# Substitutions in a minibinder against RusA

The target is the crossover junction endodeoxyribonuclease RusA from Alphaproteobacteria.

Target sequence: MKTIVMPFPPSSLSGHAKGHWRAKAAETRQWRDHAWMAALEAGARKARLGDGDIVLRVRFVPPNHRSDRTNFPNRMKPIFDGIADALKVNDRRFLPKYEFAESEKPGRVEITIGALA

Starting binder: SLEFAKDIEEAFNEKIAEYEGELKALLKHIKKHGKSKEDVKAAKKLKKNIKKSKKKVKKFLKEVYKYAKKGDDAGMRAHLRKHPSLASIHAQ

Structure prediction before any mutation:
């Protein structure tokens, strides 16, 4: 399965973010839908996952140096939900491993499914 | 490839079926618990949005298969980035 590439998730996706609930729900669905297609494009339907934990190596490439790295994982729930949809699995099987790269413009997040290094 | 196009089609059909199931559950709820103005409006909107999405998906998949038959993997990947948004099924 190829690496899944998503735009860098905005802070508005964080579970701690404040805002109008209806607007947040719409944004969450859009990011879930986008991640679903990105995972399909990466070959999710041909993945060989077995029955155990699914290791997700998540590499954050932020667009700038302004945001605290510790907040980035909090933005990932909609993306994980979209990947789970594409894989036809429950996201409780996900074992995410986070990596933090130097900034690049534009930013991105890379998700690789595979065995833990 | 043609096999990959089938995977994409199946994935869209599954998502559409999920939304059709949500509509069915909402209609059953309305029948069992009585009509509310909000529930009836939500059911009508969901039904309309599913119908619109099915049309968009059919057109989108036609092009996916066109790229698959040509063996044009780069064209297919670019086209997949233009996929219909199914998030709008729940939108206003």
């Amino acid at each position: 399965m190829k690496t899944i590439v998503m735009p860098f998730p905005p802070s508005s996706l964080s579970g701690h973010a404040k805002g109008h609930w209806r607007a947040k729900a719409a944004e969450t669905r859009q990011w879930r839908d986008h991640a679903w297609m990105a995972a399909l494009e990466a070959g999710a339907r041909k993945a060989r996952l077995g029955d155990g934990d699914i290791v997700l190596r998540v590499r954050f490439v932020p667009p700038n140096h302004r945001s605290d790295r510790t907040n980035f994982p909090n933005r990932m729930k909609p993306i994980f939900d979209g990947i789970a949809d594409a894989l036809k699995v429950n996201d409780r099987r996900f074992l995410p491993k986070y990596e933090f790269a130097e900034s690049e413009k534009p930013g991105r997040v890379e998700i690789t499914i595979g065995a833990l290094a | 490839s043609l096999e990959f196009a089938k995977d994409i089609e199946e994935a869209f059909n599954e998502k559409i079926a999920e939304y059709e199931g949500e509509l069915k559950a909402l209609l059953k709820h309305i029948k069992k618990h009585g009509k509310s103005k909000e529930d009836v409006k939500a059911a009508k909107k969901l039904k309309k949005n599913i119908k619109k999405s099915k049309k968009k998906v059919k057109k989108f998949l036609k092009e996916v298969y066109k790229y698959a038959k040509k063996g044009d993997d780069a064209g297919m990947r670019a086209h997949l980035r233009k996929h219909p948004s199914l998030a709008s099924i729940h939108a206003q």

All structures and outcomes described here are computational predictions, not measurements.

1. Bearing asparagine in place of Asp7, methionine in place of Phe12 and valine in place of both His79 and His90, the binder is predicted to bind far less strongly than the starting design. Originally, Asp7 forms a salt bridge with target Lys46, and Phe12 rests against target Trp36 and Met37. The candidate cannot be placed reliably, so the starting design remains the template, the best design so far.

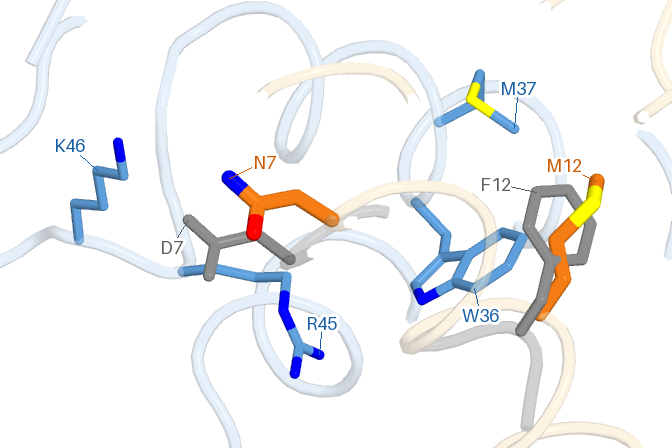
Methionine replacing Phe12 and asparagine replacing Asp7 (old side chains gray, new orange), with target Trp36, Met37, Arg45 and Lys46 (blue). In every panel, a dashed line is a polar contact in that particular model; the text goes by what most predictions agree on, which may be fewer bonds.

2. Leucine in place of Ala11, phenylalanine in place of Lys15, histidine in place of Ala87 and glutamate in place of Gln92 render the modelled binder far less sticky. No dependable pose emerges. Crowding where Ala11 meets target Trp36 and Leu40 may contribute, as may losing the Lys15 salt bridge to target Asp85.

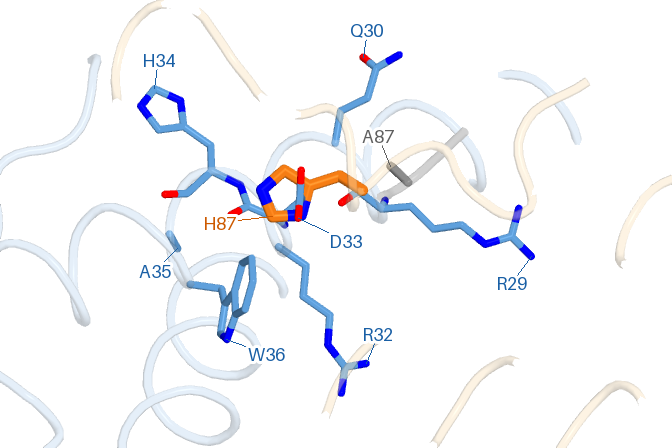
Histidine replacing Ala87, overlaid on the template's pose, with target Arg29, Gln30 and Asp33.

3. With tryptophan in place of Phe4 and leucine in place of Asp7, the target is expected to be bound better, and this candidate becomes the template. Position 4 moves from target Leu40 to Lys46, while Leu7 keeps the contact with target Arg45 but loses the aspartate's salt bridge. The binder shifts: Glu3 and Ile8 lose their contacts, and Lys15 and Tyr19 gain polar bonds to target Asp33. The benefit may come partly from this repositioning.

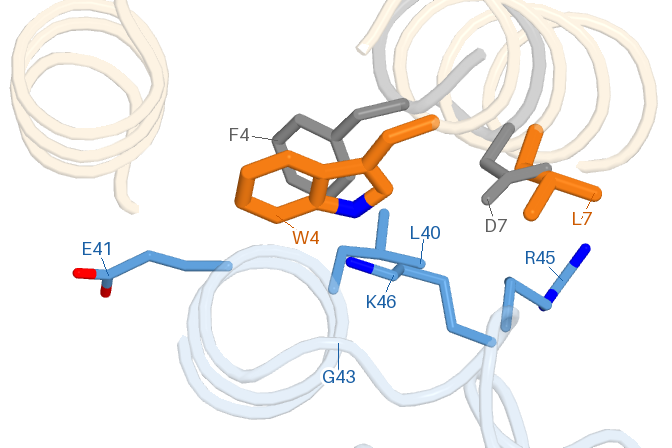
Tryptophan replacing Phe4 and leucine replacing Asp7, with target Leu40, Arg45 and Lys46.

4. On this prediction, histidine in place of Glu38 would make binding weaker. The glutamate pairs with target Arg22, which histidine only grazes, suggesting that the negative charge is useful here.

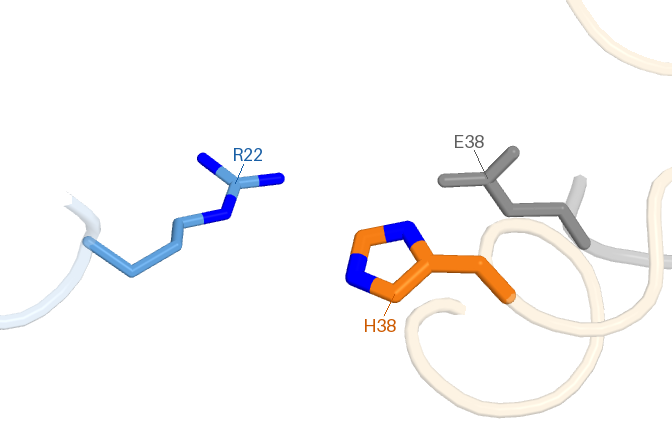
Histidine replacing Glu38, with target Arg22.

5. The binder bearing tyrosine in place of Trp4, aspartate in place of Glu14, glutamine in place of Arg77 and asparagine in place of Arg81 is predicted to engage the target about as tightly as the template, which is retained. Salt bridges from position 14 to target Arg45 and from position 81 to target Glu41 disappear. In possible compensation, binder Glu10 pairs with Arg45 and Gln77 hydrogen-bonds to the Glu41 backbone.

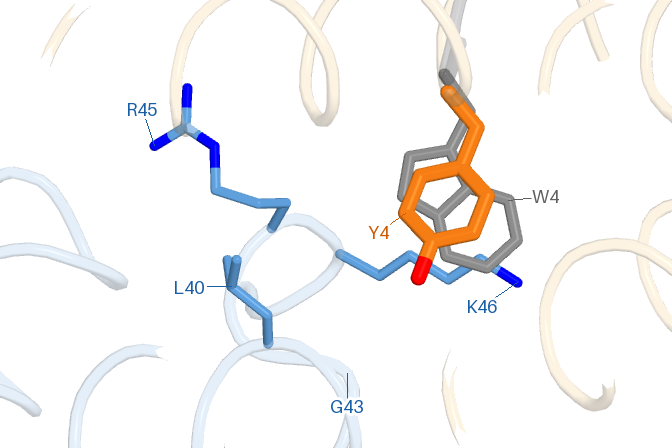
Tyrosine replacing Trp4, the template overlaid on the new pose, with target Arg45 and Lys46.

6. With histidine in place of Phe12 and aspartate in place of Glu14, computed binding is reduced. His12 still lies against target Trp36 and Met37, and Asp14 still pairs with target Arg45 and Lys88. The contacts therefore leave the decline unexplained, although a more polar ring may suit that hydrophobic patch less well.

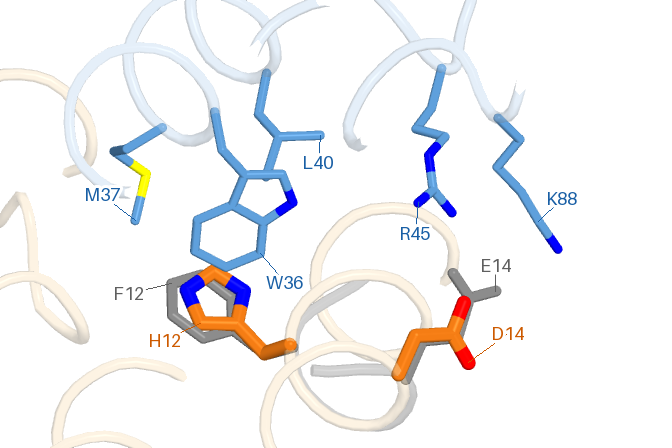
Histidine replacing Phe12 and aspartate replacing Glu14, with target Trp36, Met37, Arg45 and Lys88.

7. Bearing lysine in place of Arg77, the binder is predicted to bind less strongly. Lysine stays near the like charge of target Lys2 but no longer packs against it. Binder Phe60 and Leu80 also leave target Met37, losses that new loop contacts apparently do not offset.

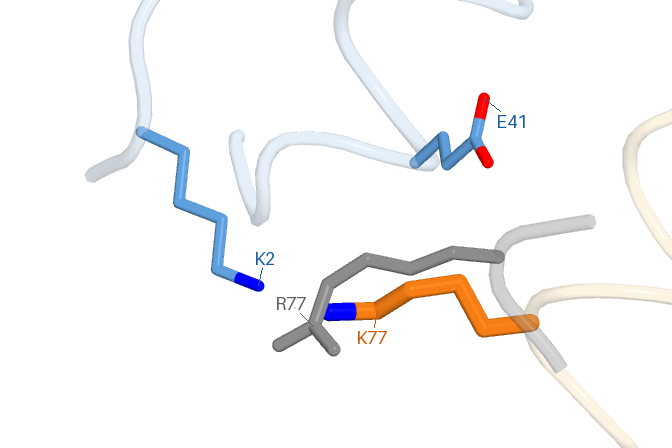
Lysine replacing Arg77, with target Lys2 and Glu41.

8. Phenylalanine in place of Trp4, asparagine in place of Leu7 and lysine in place of both Arg81 and Pro84 leave the modelled binder about as sticky as the template, which stays. Each position keeps its packing partner, although Lys81 lacks the arginine's salt bridge to target Glu41. Gains and losses could be cancelling.

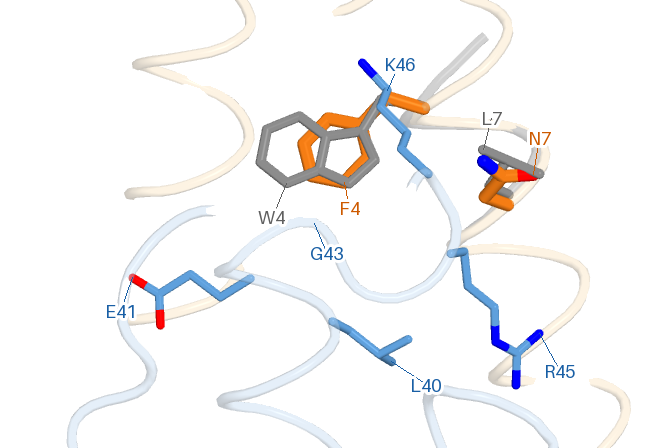
Phenylalanine replacing Trp4 and asparagine replacing Leu7, with target Arg45 and Lys46.

9. With alanine in place of Leu7, tryptophan in place of Arg77, valine in place of Arg81 and isoleucine in place of Pro84, the target is expected to be bound far worse. The candidate's position is uncertain. Both template arginines touch target Glu41, and their hydrophobic replacements cannot complement its charge, a plausible contributor.

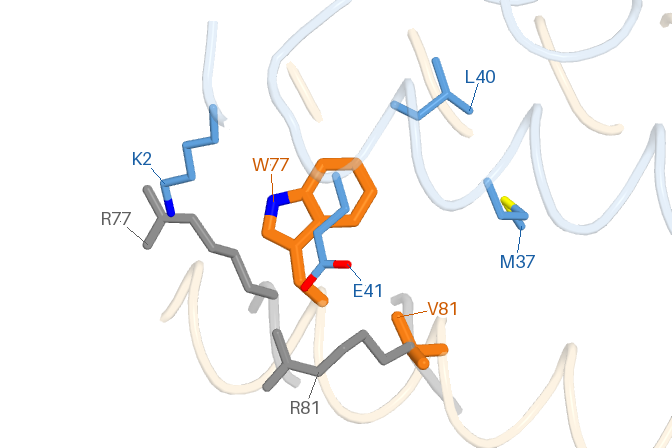
Tryptophan replacing Arg77 and valine replacing Arg81, with target Lys2 and Glu41.

10. On this prediction, glutamine in place of Tyr19, lysine in place of Ala42, isoleucine in place of Arg81 and phenylalanine in place of Pro84 would make binding far weaker. No trustworthy complex results. Removing the Tyr19 hydrogen bond to target Asp33 and the Arg81 salt bridge to target Glu41 may loosen separate parts of the interface together.

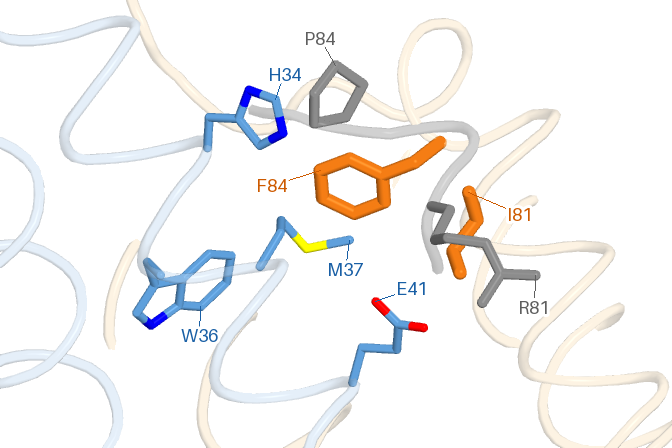
Phenylalanine replacing Pro84 and isoleucine replacing Arg81, overlaid on the template's pose, with target His34 and Glu41.

11. The binder bearing serine in place of Ala11, asparagine in place of Phe12, aspartate in place of Glu22 and phenylalanine in place of Leu80 is predicted to engage the target far less tightly. Its placement is unresolved. Ala11 and Phe12 ordinarily cover target Trp36, Met37 and Leu40, a nonpolar surface that probably suits serine and asparagine poorly.

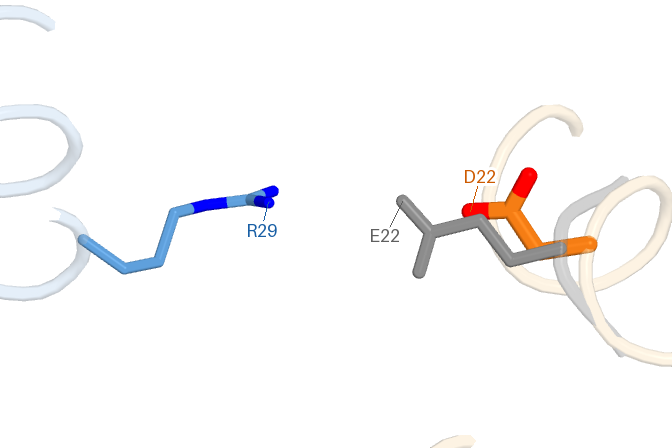
Aspartate replacing Glu22, overlaid on the template's pose, with target Arg29.

12. With leucine in place of Trp4, glutamine in place of Glu18, lysine in place of Arg81 and tryptophan in place of His90, computed binding is greatly reduced. The substitutions remove the aromatic ring against target Lys46 and the charge paired with target Arg29. Without a reliable pose, the cause remains open.

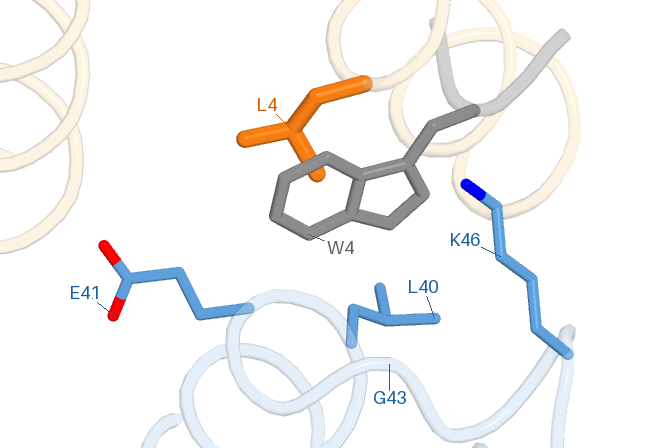
Leucine replacing Trp4, with target Leu40, Gly43 and Lys46.

13. Bearing asparagine in place of Trp4 and aspartate in place of Tyr19, the binder is predicted to bind far less strongly. Asn4 scarcely reaches target Lys46, and Asp19 loses the tyrosine's contacts with target Arg29 and Asp33. The binder shifts and Lys15 also parts from Asp33, suggesting that one or both aromatic residues help seat the first helix.

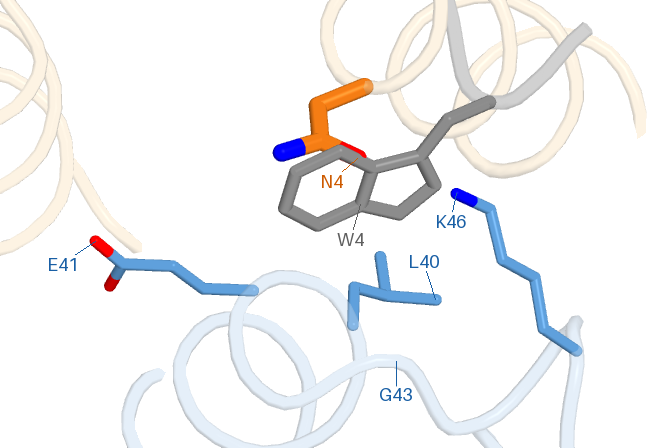
Asparagine replacing Trp4, with target Leu40, Gly43 and Lys46.

14. Glutamine in place of Phe12, aspartate in place of Glu22, arginine in place of Glu38 and isoleucine in place of Leu86 render the modelled binder far less sticky. No clear binding arrangement appears. Position 12 again loses its hydrophobic ring, and Arg38 could repel target Arg22, the glutamate's former partner.

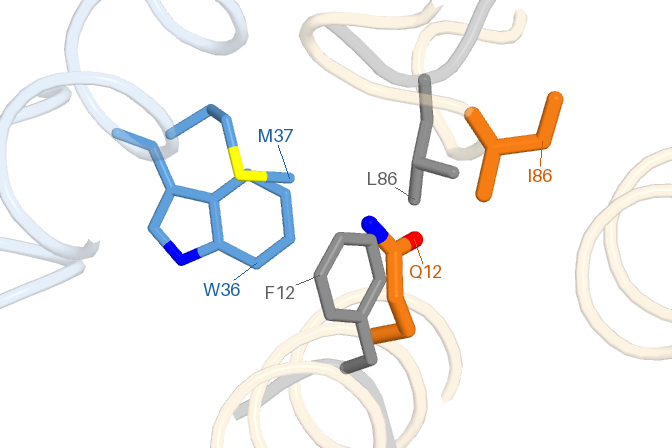
Glutamine replacing Phe12 and isoleucine replacing Leu86, with target Trp36 and Met37.

15. With glutamate in place of Arg77, glycine in place of Leu80, asparagine in place of Ser88 and leucine in place of Ala91, the target is expected to be bound far worse. Positions 77 and 80 give up their packing against target Lys2, Met37 and Glu41, and binder Arg81 loses its salt bridge. Glycine may also destabilize the third helix. Neither new loop residue makes lasting contact.

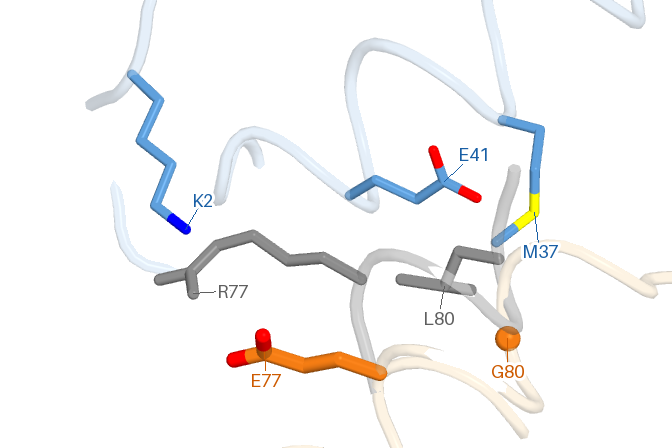
Glutamate replacing Arg77 and glycine replacing Leu80, with target Lys2, Met37 and Glu41.

16. On this prediction, aspartate in place of both Leu7 and Gln92, arginine in place of Lys15 and histidine in place of Arg77 would make binding weaker. Asp7 and Arg15 add salt bridges to target Lys46 and Asp85, respectively. However, binder Tyr19, Phe60 and position 77 lose packing, which the added charge pairs apparently cannot replace.

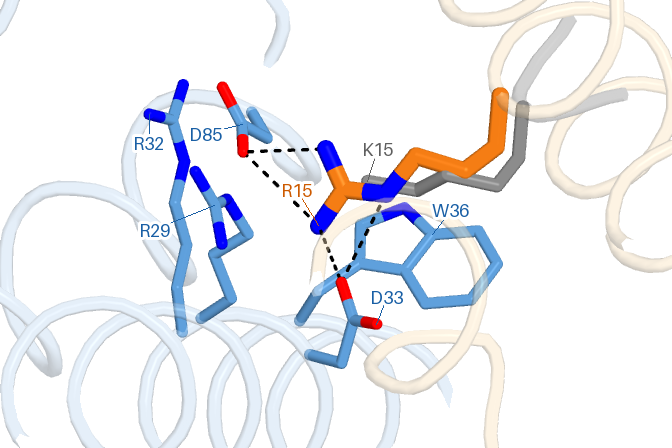
Arginine replacing Lys15, with target Arg32, Asp33, Trp36 and Asp85.

17. The binder bearing lysine in place of Pro84 is predicted to engage the target more tightly, and becomes the template. The loop proline rests against target His34, whereas lysine only brushes His34 and Met37. These contacts do not explain the gain, though a change in loop flexibility might. The other substitutions in candidate 8 may have masked this benefit.

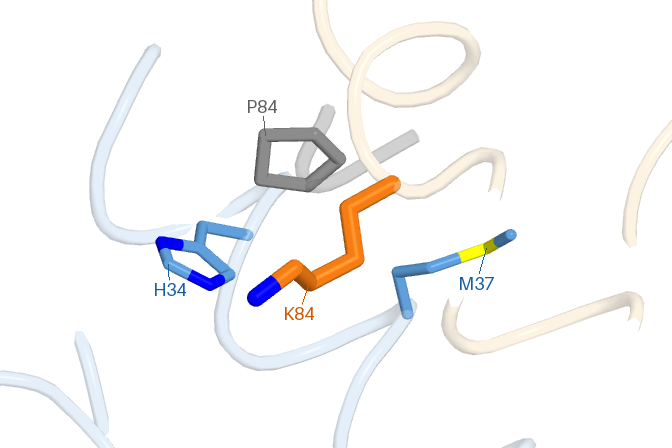
Lysine replacing Pro84, with target His34 and Met37.

18. With asparagine in place of both Leu7 and Ser88, tyrosine in place of Ser53 and valine in place of His79, computed binding is improved, and this candidate becomes the template. Asn7 hydrogen-bonds to the backbone of target Arg45, Asn88 to target Asp33, and Trp4 to the backbone of target Ala44. Tyr53 only skims target Trp36, and Val79 makes no persistent contact. The new bonds plausibly help, but no substitution is isolated, and Asn7 also appears in candidates 1 and 8 without a net gain.

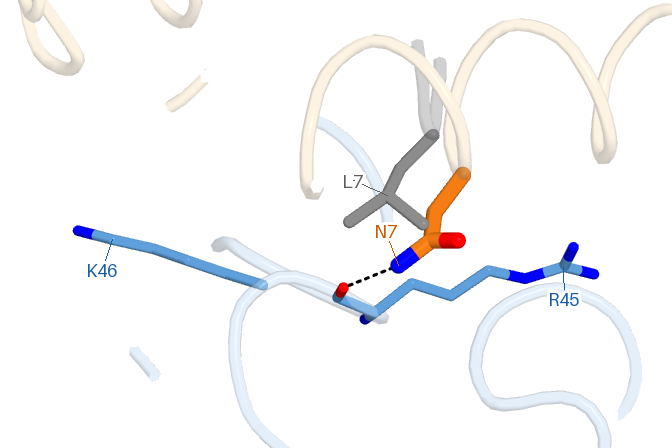
Asparagine replacing Leu7, with target Arg45 and Lys46.

19. Bearing phenylalanine in place of Lys15 and valine in place of Leu80, the binder is predicted to bind far less strongly. It cannot be positioned with confidence. Phenylalanine cannot keep the salt bridge to target Asp33, and the shorter valine may fail to reach across target Met37, Leu40 and Glu41.

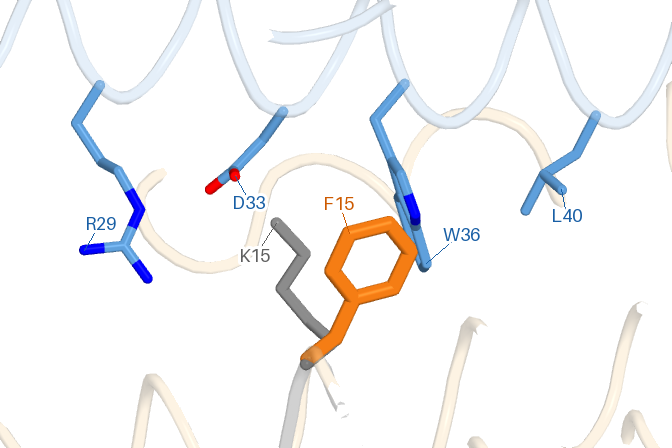
Phenylalanine replacing Lys15, overlaid on the template's pose, with target Arg29, Asp33 and Trp36.

Candidate 18 is the best design overall, carrying Trp4, Asn7, Tyr53, Val79, Lys84 and Asn88. Its interface is modelled with confidence, and its predicted binding is far better than that of the starting design.

Final binder: SLEWAKNIEEAFNEKIAEYEGELKALLKHIKKHGKSKEDVKAAKKLKKNIKKYKKKVKKFLKEVYKYAKKGDDAGMRAVLRKHKSLANIHAQ

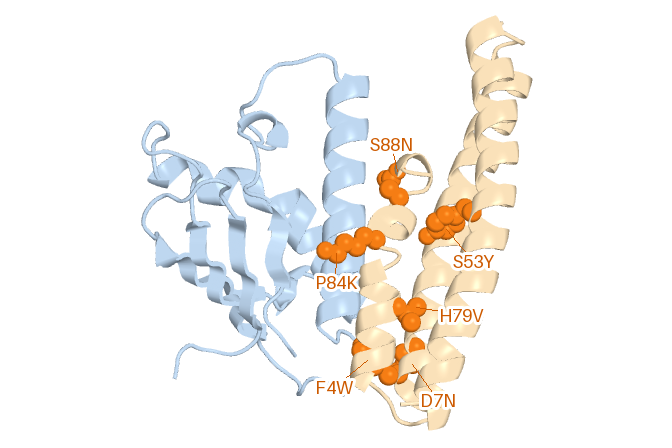
The final complex, with the target pale blue, the binder pale orange and side chains that differ from the start as orange spheres.

The predictions favor a hydrophobic center, with the binder's small Ala11, aromatic Phe12 and aliphatic Leu80 covering target Trp36, Met37 and Leu40. Beside it, they favor an aromatic residue at position 4 against target Lys46, and in the best design Trp4 and Asn7 hydrogen-bond to the backbone of that target loop.

Around this center, the favored side chains complement the target's charges. Binder glutamates 10, 14, 18 and 22 face target Lys88, Arg45 and Arg29. Binder Lys15, Tyr19 and Asn88 converge on target Asp33, and binder Arg77 and Arg81 meet target Glu41. Single substitutions support glutamate over histidine at 38, arginine over lysine at 77, and lysine over proline at 84. With less certainty, because the substitutions come in groups, the predictions argue against polar residues at 12, small polar residues at 4 and 19, phenylalanine at 15, shorter side chains at 80 and hydrophobic ones at 81.